Biochemist: A cysteine sits on a strand almost at the end of the target, UPF0250 protein ENN01_01685 from Halothiobacillus. How does our nanobody meet it?

Target: MTHSLPTCPLEGSDRKKLLTFPCLFPVKIMGKATETFEAQIRALVHEHVPGLTEEDFVVRASAKGSYLAITVKFEAQSQEQLDALYMALTSHPDVEMCL

Starting nanobody: QVQLVESGGGLVQAGGSLRLSCAASGFTEIITSAHWYRQAPGKEREWVAAITTSSDSTHYADSVKGRFTISRDNAKNTVYLQMNSLKPEDTAVYYCNVFLRQENGFFKKYWGQGTQVTVSA

This is the structural model for those sequences.
């Protein structure tokens, strides 16, 4: 039998006043496929989420290869952690979309 | 078509105040995060302030801490930058940058065209 953390509510899907932590938070980042984009996004995520490995990231290129989609699910510990992560990601010049 | 419209710039004497607005027009999606940037002539664009939508957590560049306040009004899909105690060094074109929710569930980045702020000595 597999045990799992509850999934954090996605921003904008259901209205909630408070999140309950820890919870499993899925983040998806899409941006321009520069030579450094994947490494920079991995570094930003590692700065805010300790304990991740290479296996925790799923990286997919768009059909034409001009964009990358990076997905990681992680155990979110607090709202402050999520805010800091999203702040770093949305400040990146090559990030064009996030989920 | 989505457009961001900055307003509220202008000329002001040192020590004065201005309030900048950044409104999404033709758009009903919720802002996930918003940033203000500025660019002075001959300089690189620099980050000024940010607000997240999940907790209204705010962040500021050291050069503006205590003088500028970022806020948002979700009902109007508008982000504000209240600028107090303005200095000539604050003279720049101010740009807003927001991520807006698309029908597919993603938040996409949009830039405004900029609004000029000029602070006279």
């Amino acid at each position: 039998m597999t045990h799992s953390l509850p999934t954090c509510p996605l921003e904008g899907s259901d209205r909630k006043k408070l999140l309950t932590f820890p919870c499993l938070f899925p983040v998806k980042i899409m941006g321009k496929a520069t030579e450094t984009f994947e490494a920079q996004i991995r570094a930003l995520v590692h700065e805010h989420v300790p304990g991740l490995t290479e296996e925790d990231f799923v990286v997919r290129a768009s059909a034409k290869g001009s964009y990358l989609a990076i997905t990681v699910k992680f155990e979110a510990q607090s709202q402050e952690q999520l805010d800091a992560l999203y702040m770093a990601l949305t400040s990146h010049p090559d990030v064009e979309m996030c989920l | 078509q989505v457009q961001l419209v900055e307003s509220g710039g202008g000329l002001v004497q040192a020590g004065g105040s201005l309030r900048l607005s950044c409104a999404a027009s033709g758009f009903t999606e919720i802002i996930t995060s918003a940033h203000w940037y500025r660019q002075a002539p001959g300089k690189e664009r620099e980050w000024v302030a940010a607000i997240t939508t999940s907790s209204d957590s705010t962040h500021y560049a050291d050069s503006v801490k205590g003088r500028f306040t970022i806020s948002r009004d979700n009902a109007k899909n508008t982000v504000y930058l209240q600028m107090n105690s303005l200095k000539p060094e604050d003279t720049a074109v101010y740009y807003c940058n927001v991520f807006l929710r698309q029908e597919n569930g993603f938040f996409k980045k949009y830039w405004g065209q900029g609004t000029q702020v000029t602070v006279s000595a």

Structural biologist: The nanobody's CDR3 makes backbone hydrogen bonds with that residue, Cys98, and with target Glu96. CDR1 and CDR2 face a target helix bearing Asp83, Met87 and Thr90. Numbering is sequential along each chain, with no antibody scheme. All structures and binding outcomes here are computer predictions, not measurements.

Biochemist: Each variant is compared with the template, the best design so far, and every mutation is in the nanobody. What about Ser33→Ile in CDR1, where serine hydrogen-bonds to target Thr90?

Structural biologist: Predicted binding is unchanged, so the template stays. Isoleucine packs against target Met87 and Thr90, apparently an even trade for the hydrogen bond.

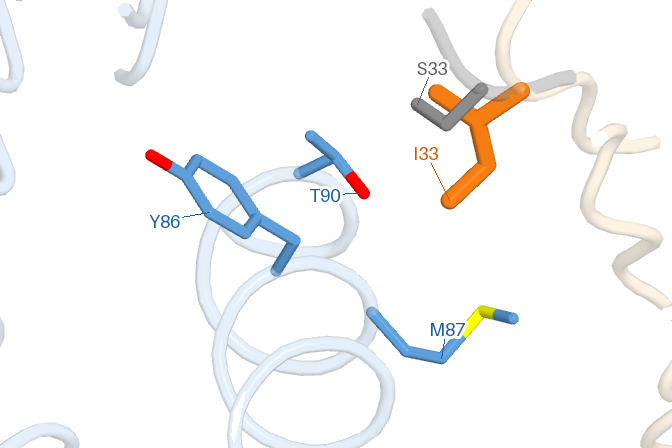
Ser33→Ile near target Tyr86, Met87 and Thr90, with the old side chain gray, the new one orange and target residues blue. The close-ups each come from a single predicted structure, whose polar contacts are dashed; the text follows the consensus of the predictions, so the two can differ.

Biochemist: And Thr52→Gly/Phe99→Ile/Phe106→Tyr? Thr52 in CDR2 grazes target Asp83. In CDR3, Phe99 rests on target Thr90 and Val95, and Phe106 on Lys28, Met30, Met97 and Leu99.

Structural biologist: It underperforms badly in silico, and the model cannot place it reliably. Altering both rings may disrupt the hydrophobic contact, but the three mutations can't be separated here.

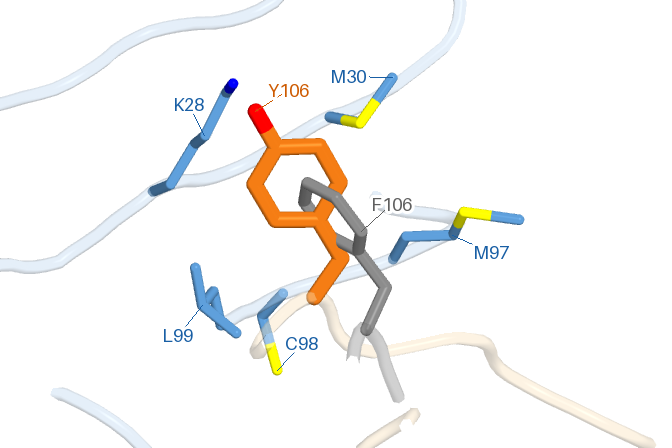
Phe106→Tyr, with the variant laid onto the earlier pose, beside target Lys28, Met30, Met97 and Leu99.

Biochemist: Take Thr32→Asp/Phe106→Trp/Phe107→Asn. Thr32 in CDR1 brushes target Glu11, Phe106 covers the same patch, and Phe107 lies on target Cys98, pairing backbones with it.

Structural biologist: Predicted affinity increases, and this becomes the template. Tryptophan keeps the old contacts and adds target Ile29 and Cys98. Asn107 retains the pairing and adds a hydrogen bond to the Cys98 backbone, while Asp32 has no steady partner. The pose shifts, costing the hydrogen bonds from nanobody Ser33, Ser54 and Ser55. A fuller grip on the strands may outweigh that, though the credit belongs to the set.

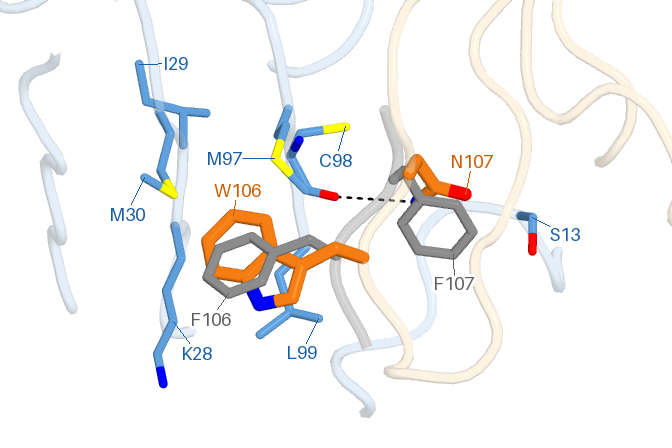
Phe106→Trp/Phe107→Asn beside target Lys28, Ile29, Met30, Met97, Cys98 and Leu99.

Biochemist: Nanobody Phe99 now touches target Thr90, Val95, Met97 and Cys98. What does Phe99→Thr do?

Structural biologist: Computed binding goes down sharply, with no dependable pose. Threonine is probably too small to bridge the helix and strand as the ring does.

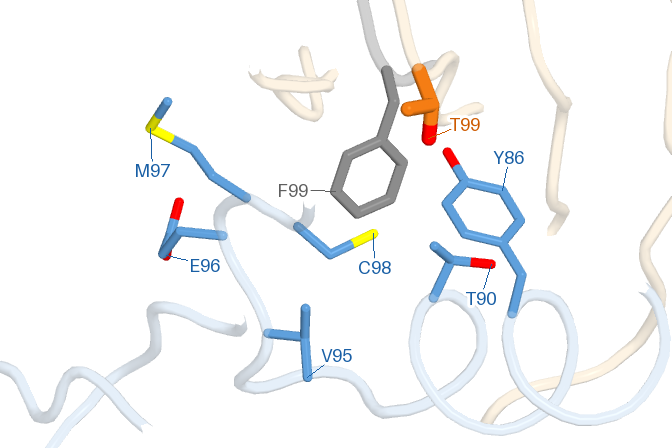
Phe99→Thr amid target Thr90, Val95, Met97 and Cys98.

Biochemist: And Ser54→Asp, at a CDR2 position now lacking steady contact?

Structural biologist: It comes out level in the prediction and isn't kept. Aspartate only skims target Ser13 through Lys17, and Gln79, forming no salt bridge despite the basic residues there. Nanobody Ser55 regains its hydrogen bond to Asp83 while Trp106 loses Met30, changes that may cancel.

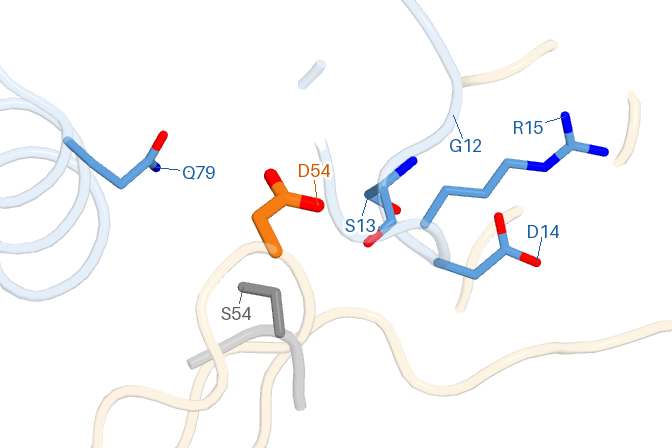
Ser54→Asp near target Ser13, Asp14, Arg15 and Gln79.

Biochemist: Arg101 in CDR3 only brushes target Ser13. How does Arg101→Leu fare?

Structural biologist: Predicted binding is greatly reduced. Leucine lightly touches target Gly12 and Ser13, so the contacts don't explain it. Arginine's charge or its influence on loop shape might matter.

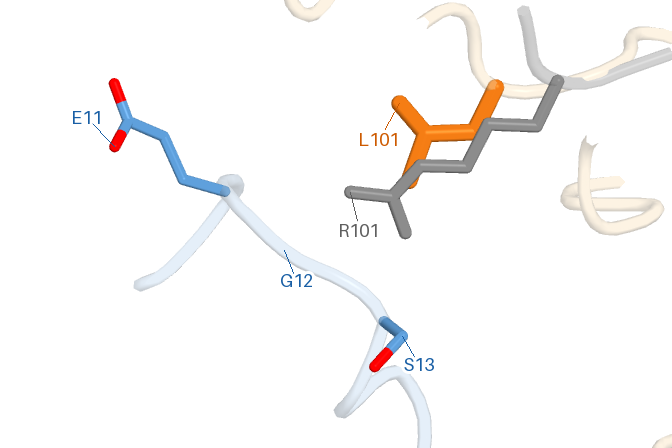
Arg101→Leu beside target Glu11, Gly12 and Ser13.

Biochemist: What of His35→Tyr? This CDR1 histidine packs against target Thr90 and Ser91 and hydrogen-bonds to both.

Structural biologist: Predicted affinity holds steady, and histidine stays. Tyrosine leans on target Met87 instead. Nanobody His59 gains a hydrogen bond to Asp83, Lys109 swaps the Pro93 backbone for that of Thr90, and Phe99 loses Val95. The interface seems to rearrange without net benefit.

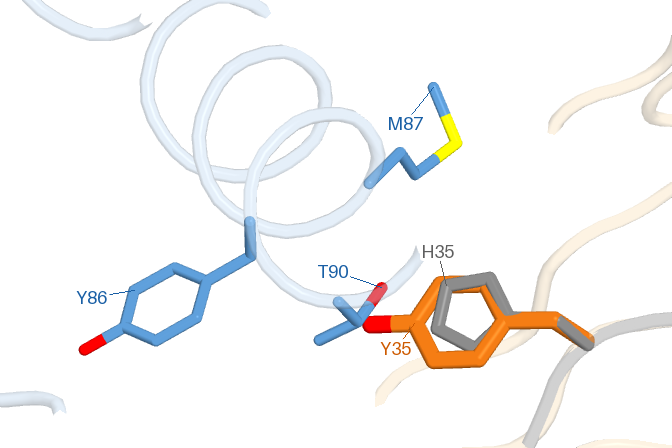
His35→Tyr, with the old binder laid onto the new pose, near target Tyr86, Met87 and Thr90.

Biochemist: And Phe99→Gln, replacing the ring against target Thr90, Val95, Met97 and Cys98?

Structural biologist: That falls far behind in the prediction, without a trustworthy pose. Glutamine has more reach than threonine, but its polar amide is probably a poor substitute for a broad nonpolar face.

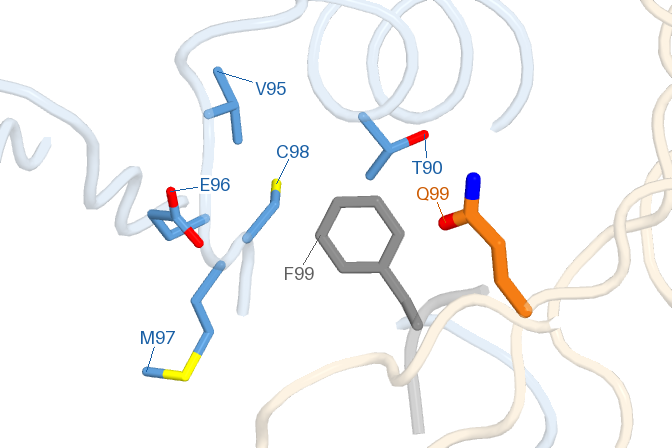
Phe99→Gln facing target Thr90, Val95, Met97 and Cys98.

Biochemist: Consider Ser57→Asp/Trp106→Tyr/Asn107→Tyr. Ser57 in CDR2 grazes target Asp83, Trp106 covers both strands, and Asn107 bonds to the Cys98 backbone.

Structural biologist: Computed binding drops steeply, and no convincing complex emerges. A smaller ring, a lost amide and an acid placed near an acid could each contribute.

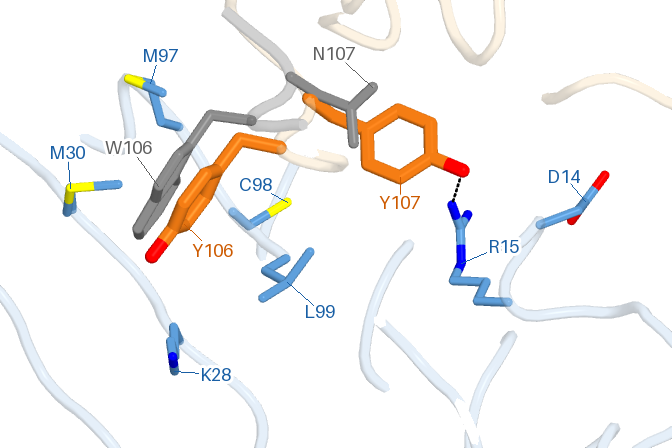
Trp106→Tyr/Asn107→Tyr near target Lys28, Met30, Met97, Cys98 and Leu99.

Biochemist: What about Trp106→Phe alone? Tryptophan spans target Lys28 to Met30 and Met97 to Leu99.

Structural biologist: The variant underperforms heavily in silico and has no reliable pose. Phenylalanine served in the starting design, so context matters: with Asp32 and Asn107 present, the nanobody seems to depend on the larger indole surface.

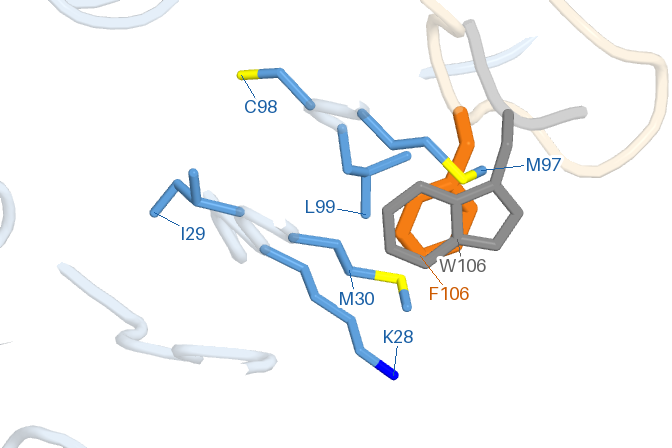
Trp106→Phe against target Lys28, Ile29, Met30, Met97, Cys98 and Leu99.

Biochemist: How does Ser33→Ile do on this template, where serine merely brushes target Thr90?

Structural biologist: Predicted binding is improved, making this the template. Isoleucine packs on target Tyr86 and Thr90. Nanobody Lys109 gains a salt bridge to Glu96, though Phe99 loses Cys98 and Lys108 loses Met97. Earlier, this mutation cost a hydrogen bond. That bond is already gone here, which may be why the packing now pays.

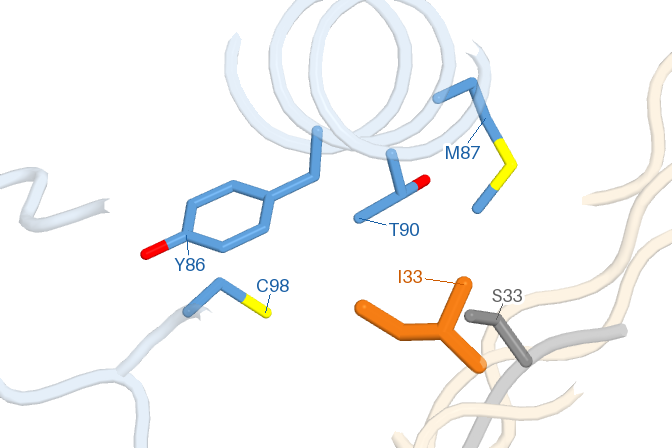
Ser33→Ile beside target Tyr86, Met87 and Thr90.

Biochemist: And Asn97→Asp, where the nanobody's CDR3 begins and just grazes target Thr90?

Structural biologist: Computed binding hardly moves, so asparagine remains. Aspartate finds no steady partner, and both the Lys109 salt bridge and nanobody Ser57's packing on Asp83 disappear. The position seems peripheral.

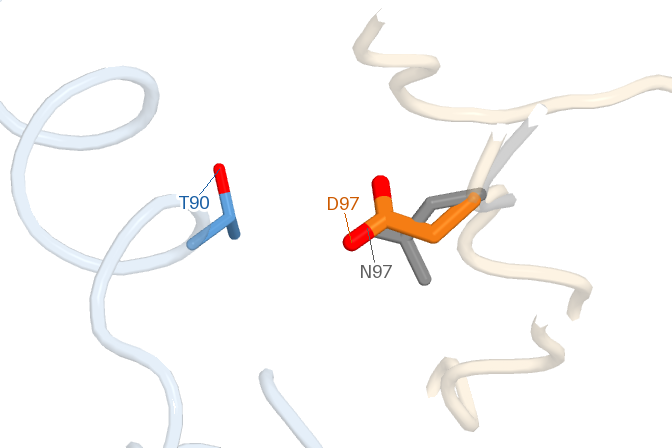
Asn97→Asp near target Thr90.

Biochemist: Take Ser55→Asp/Ser57→Gly/Arg101→Tyr. In CDR2, Ser55 has no steady contact and Ser57 rests on target Asp83, while Arg101 now packs on target Ser13.

Structural biologist: Predicted affinity decreases markedly. Asp55 puts negative charge near target Asp83, Gly57 loses contact, and Tyr101 lies against target Arg15. Repulsion is plausible, but so is the loss of arginine, given the leucine result.

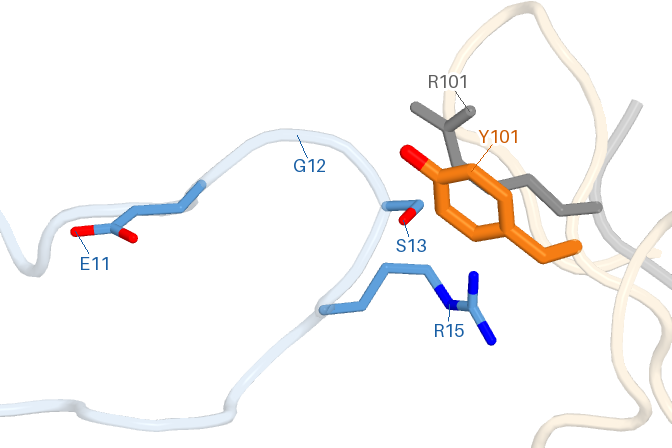
Arg101→Tyr near target Gly12, Ser13 and Arg15.

Biochemist: What happens with Ile33→Lys, where isoleucine packs on target Tyr86 and Thr90?

Structural biologist: It comes out behind in the prediction. Lysine touches the same residues, and CDR3 even recovers packing on target Met97 and Cys98, while Ser57 leaves Asp83. A flexible, charged chain probably suits this spot less than a compact hydrophobic one.

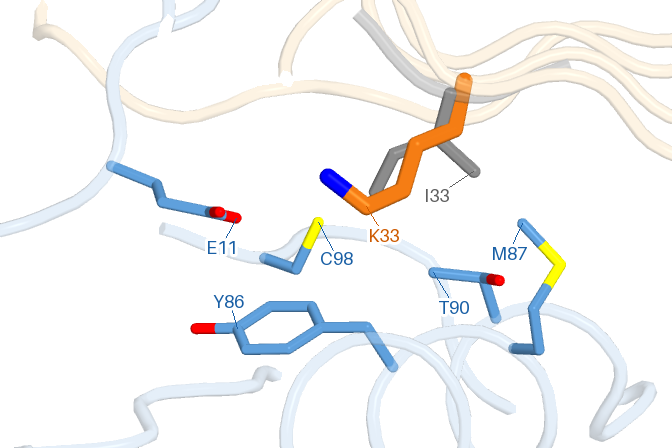
Ile33→Lys beside target Tyr86, Met87 and Thr90.

Biochemist: And Phe99→Ile by itself, with the ring currently on target Thr90 and Val95?

Structural biologist: Predicted binding is severely reduced, and the placement is uncertain. Hydrophobicity alone seems insufficient. Together with threonine and glutamine, this suggests the site needs the ring's size and flat shape.

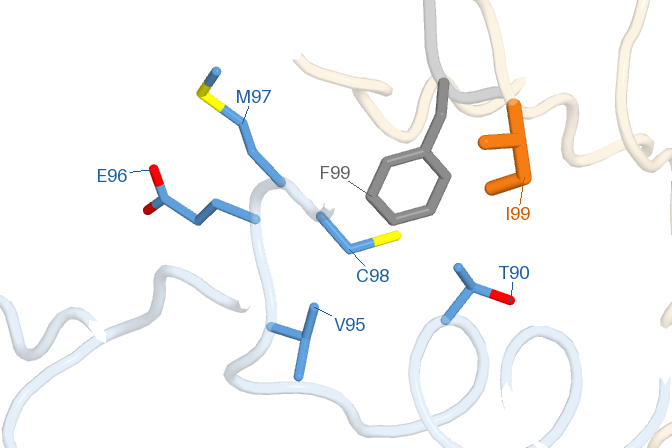
Phe99→Ile among target Thr90, Val95, Met97 and Cys98.

Biochemist: How about Ile51→Tyr/Arg101→Tyr/Gly105→Leu? Ile51 in CDR2 brushes target Met87, Arg101 rests on Ser13, and Gly105 in CDR3 grazes target Leu99.

Structural biologist: It underperforms by a wide margin in silico. Tyr51 and Leu105 still make only glancing contact, and Tyr101 meets target Arg15. Nanobody Asp56 gains a salt bridge to Lys16 and Phe99 regains Cys98, but Asn107's extra hydrogen bond and the Lys109 salt bridge vanish. CDR3 may be distorted. No mutation is isolated, though every variant lacking Arg101 has fallen far behind.

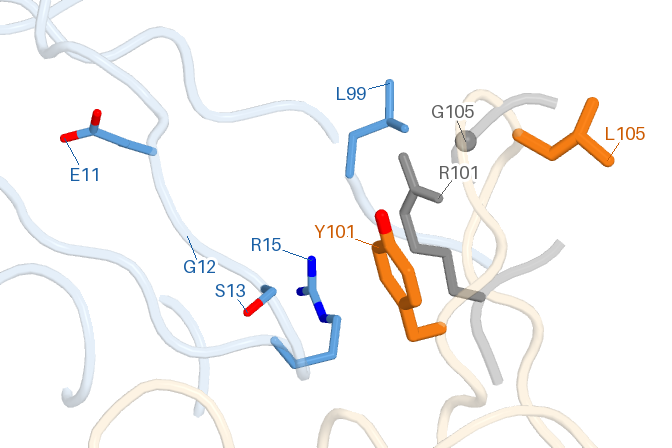
Arg101→Tyr/Gly105→Leu near target Ser13, Arg15 and Leu99.

Biochemist: Ala50 in CDR2 packs on target Met87. What does Ala50→Asp give?

Structural biologist: Predicted binding is essentially unchanged, and alanine is retained. Aspartate packs on the same methionine, so the spot apparently tolerates a small charged group without rewarding it.

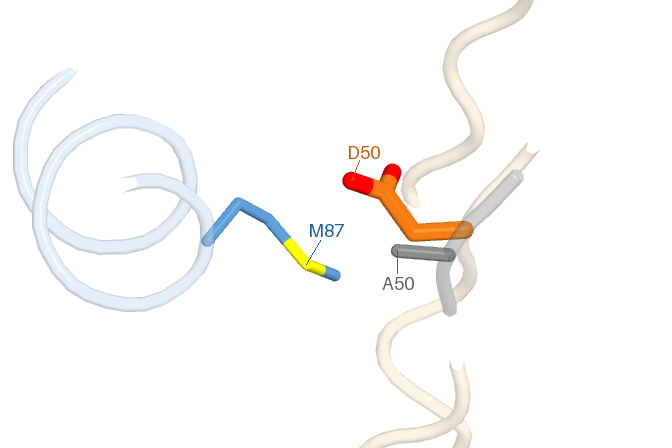
Ala50→Asp against target Met87.

Biochemist: And Glu29→Gly, at a CDR1 position with no steady target contact?

Structural biologist: It outperforms the template in silico and replaces it. Glycine has no steady contact either, but nanobody Phe99 regains Cys98 and Lys108 regains Met97, while Ser57 stops packing on Asp83. Those shifts also occur in variants that fall behind, so they don't explain the gain. Loop flexibility or the removed charge might.

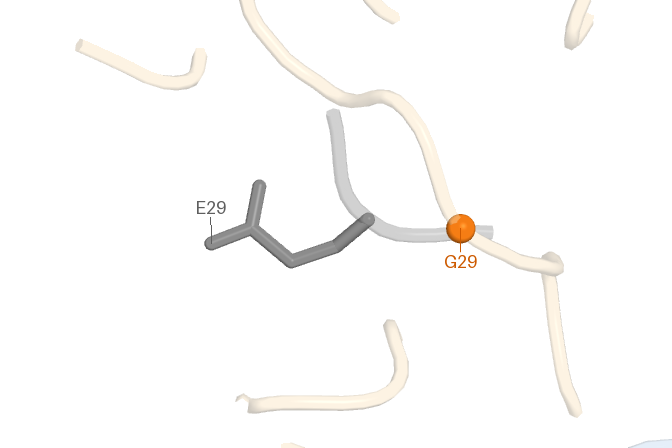
Glu29→Gly, with no target residue close enough to be drawn.

Biochemist: What about Lys108→Glu in CDR3, where lysine lies against target Met97?

Structural biologist: Computed binding goes down, so lysine stays. Glutamate still packs on Met97, and nanobody Ser57 returns to Asp83, but Phe99 loses Cys98. Negative charge may be unwelcome near target Glu96.

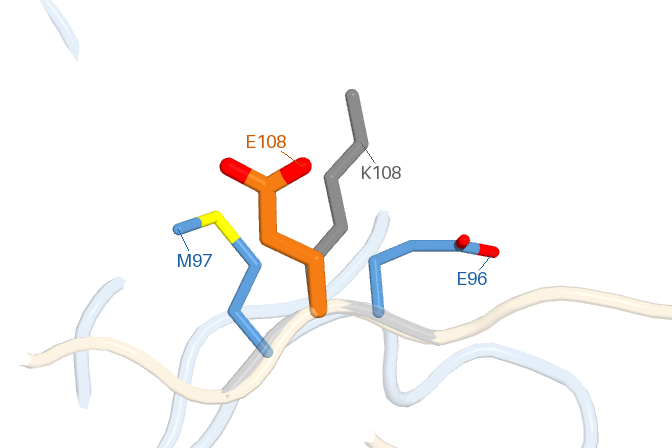
Lys108→Glu beside target Glu96 and Met97.

Biochemist: Which design is best overall?

Structural biologist: The one carrying Glu29→Gly/Thr32→Asp/Ser33→Ile/Phe106→Trp/Phe107→Asn. It comes out far ahead of the start in the prediction, with a confidently modelled interface. In that model, Asp32 also forms a salt bridge with target Arg15.

Final nanobody: QVQLVESGGGLVQAGGSLRLSCAASGFTGIIDIAHWYRQAPGKEREWVAAITTSSDSTHYADSVKGRFTISRDNAKNTVYLQMNSLKPEDTAVYYCNVFLRQENGWNKKYWGQGTQVTVSA

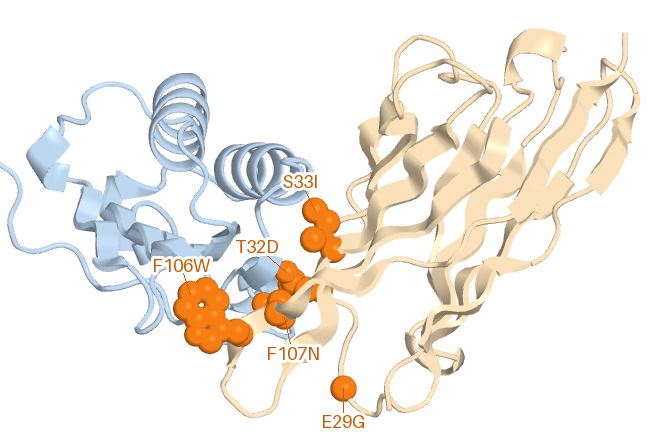
The final complex, with the target pale blue, the nanobody pale orange and side chains that differ from the start as orange spheres.

Biochemist: So what does this target want from a binder?

Structural biologist: The predictions favor a CDR3 anchored by aromatic rings: Phe99 between target Thr90 and the last strand, and Trp106 across target Lys28 to Met30 and Met97 to Leu99. Alongside them, nanobody Asn107 and Lys109 pair backbones with target Cys98 and Glu96, and Lys109 adds a salt bridge. Arg101 is worth keeping, although its role is unclear.

On the target helix, they favor hydrophobic Ile33 against Tyr86, Met87 and Thr90, supported by nanobody Trp47, Ala50 and His59 around Met87, with Ser55 and Ser57 hydrogen-bonding to Asp83. Glycine is preferred to glutamate at nanobody position 29, while positions 35, 50, 54 and 97 tolerate the substitutions tried. The predictions argue against shrinking either anchoring ring, replacing Arg101, putting lysine at 33 or glutamate at 108, and, less certainly, bringing an acid close to target Asp83.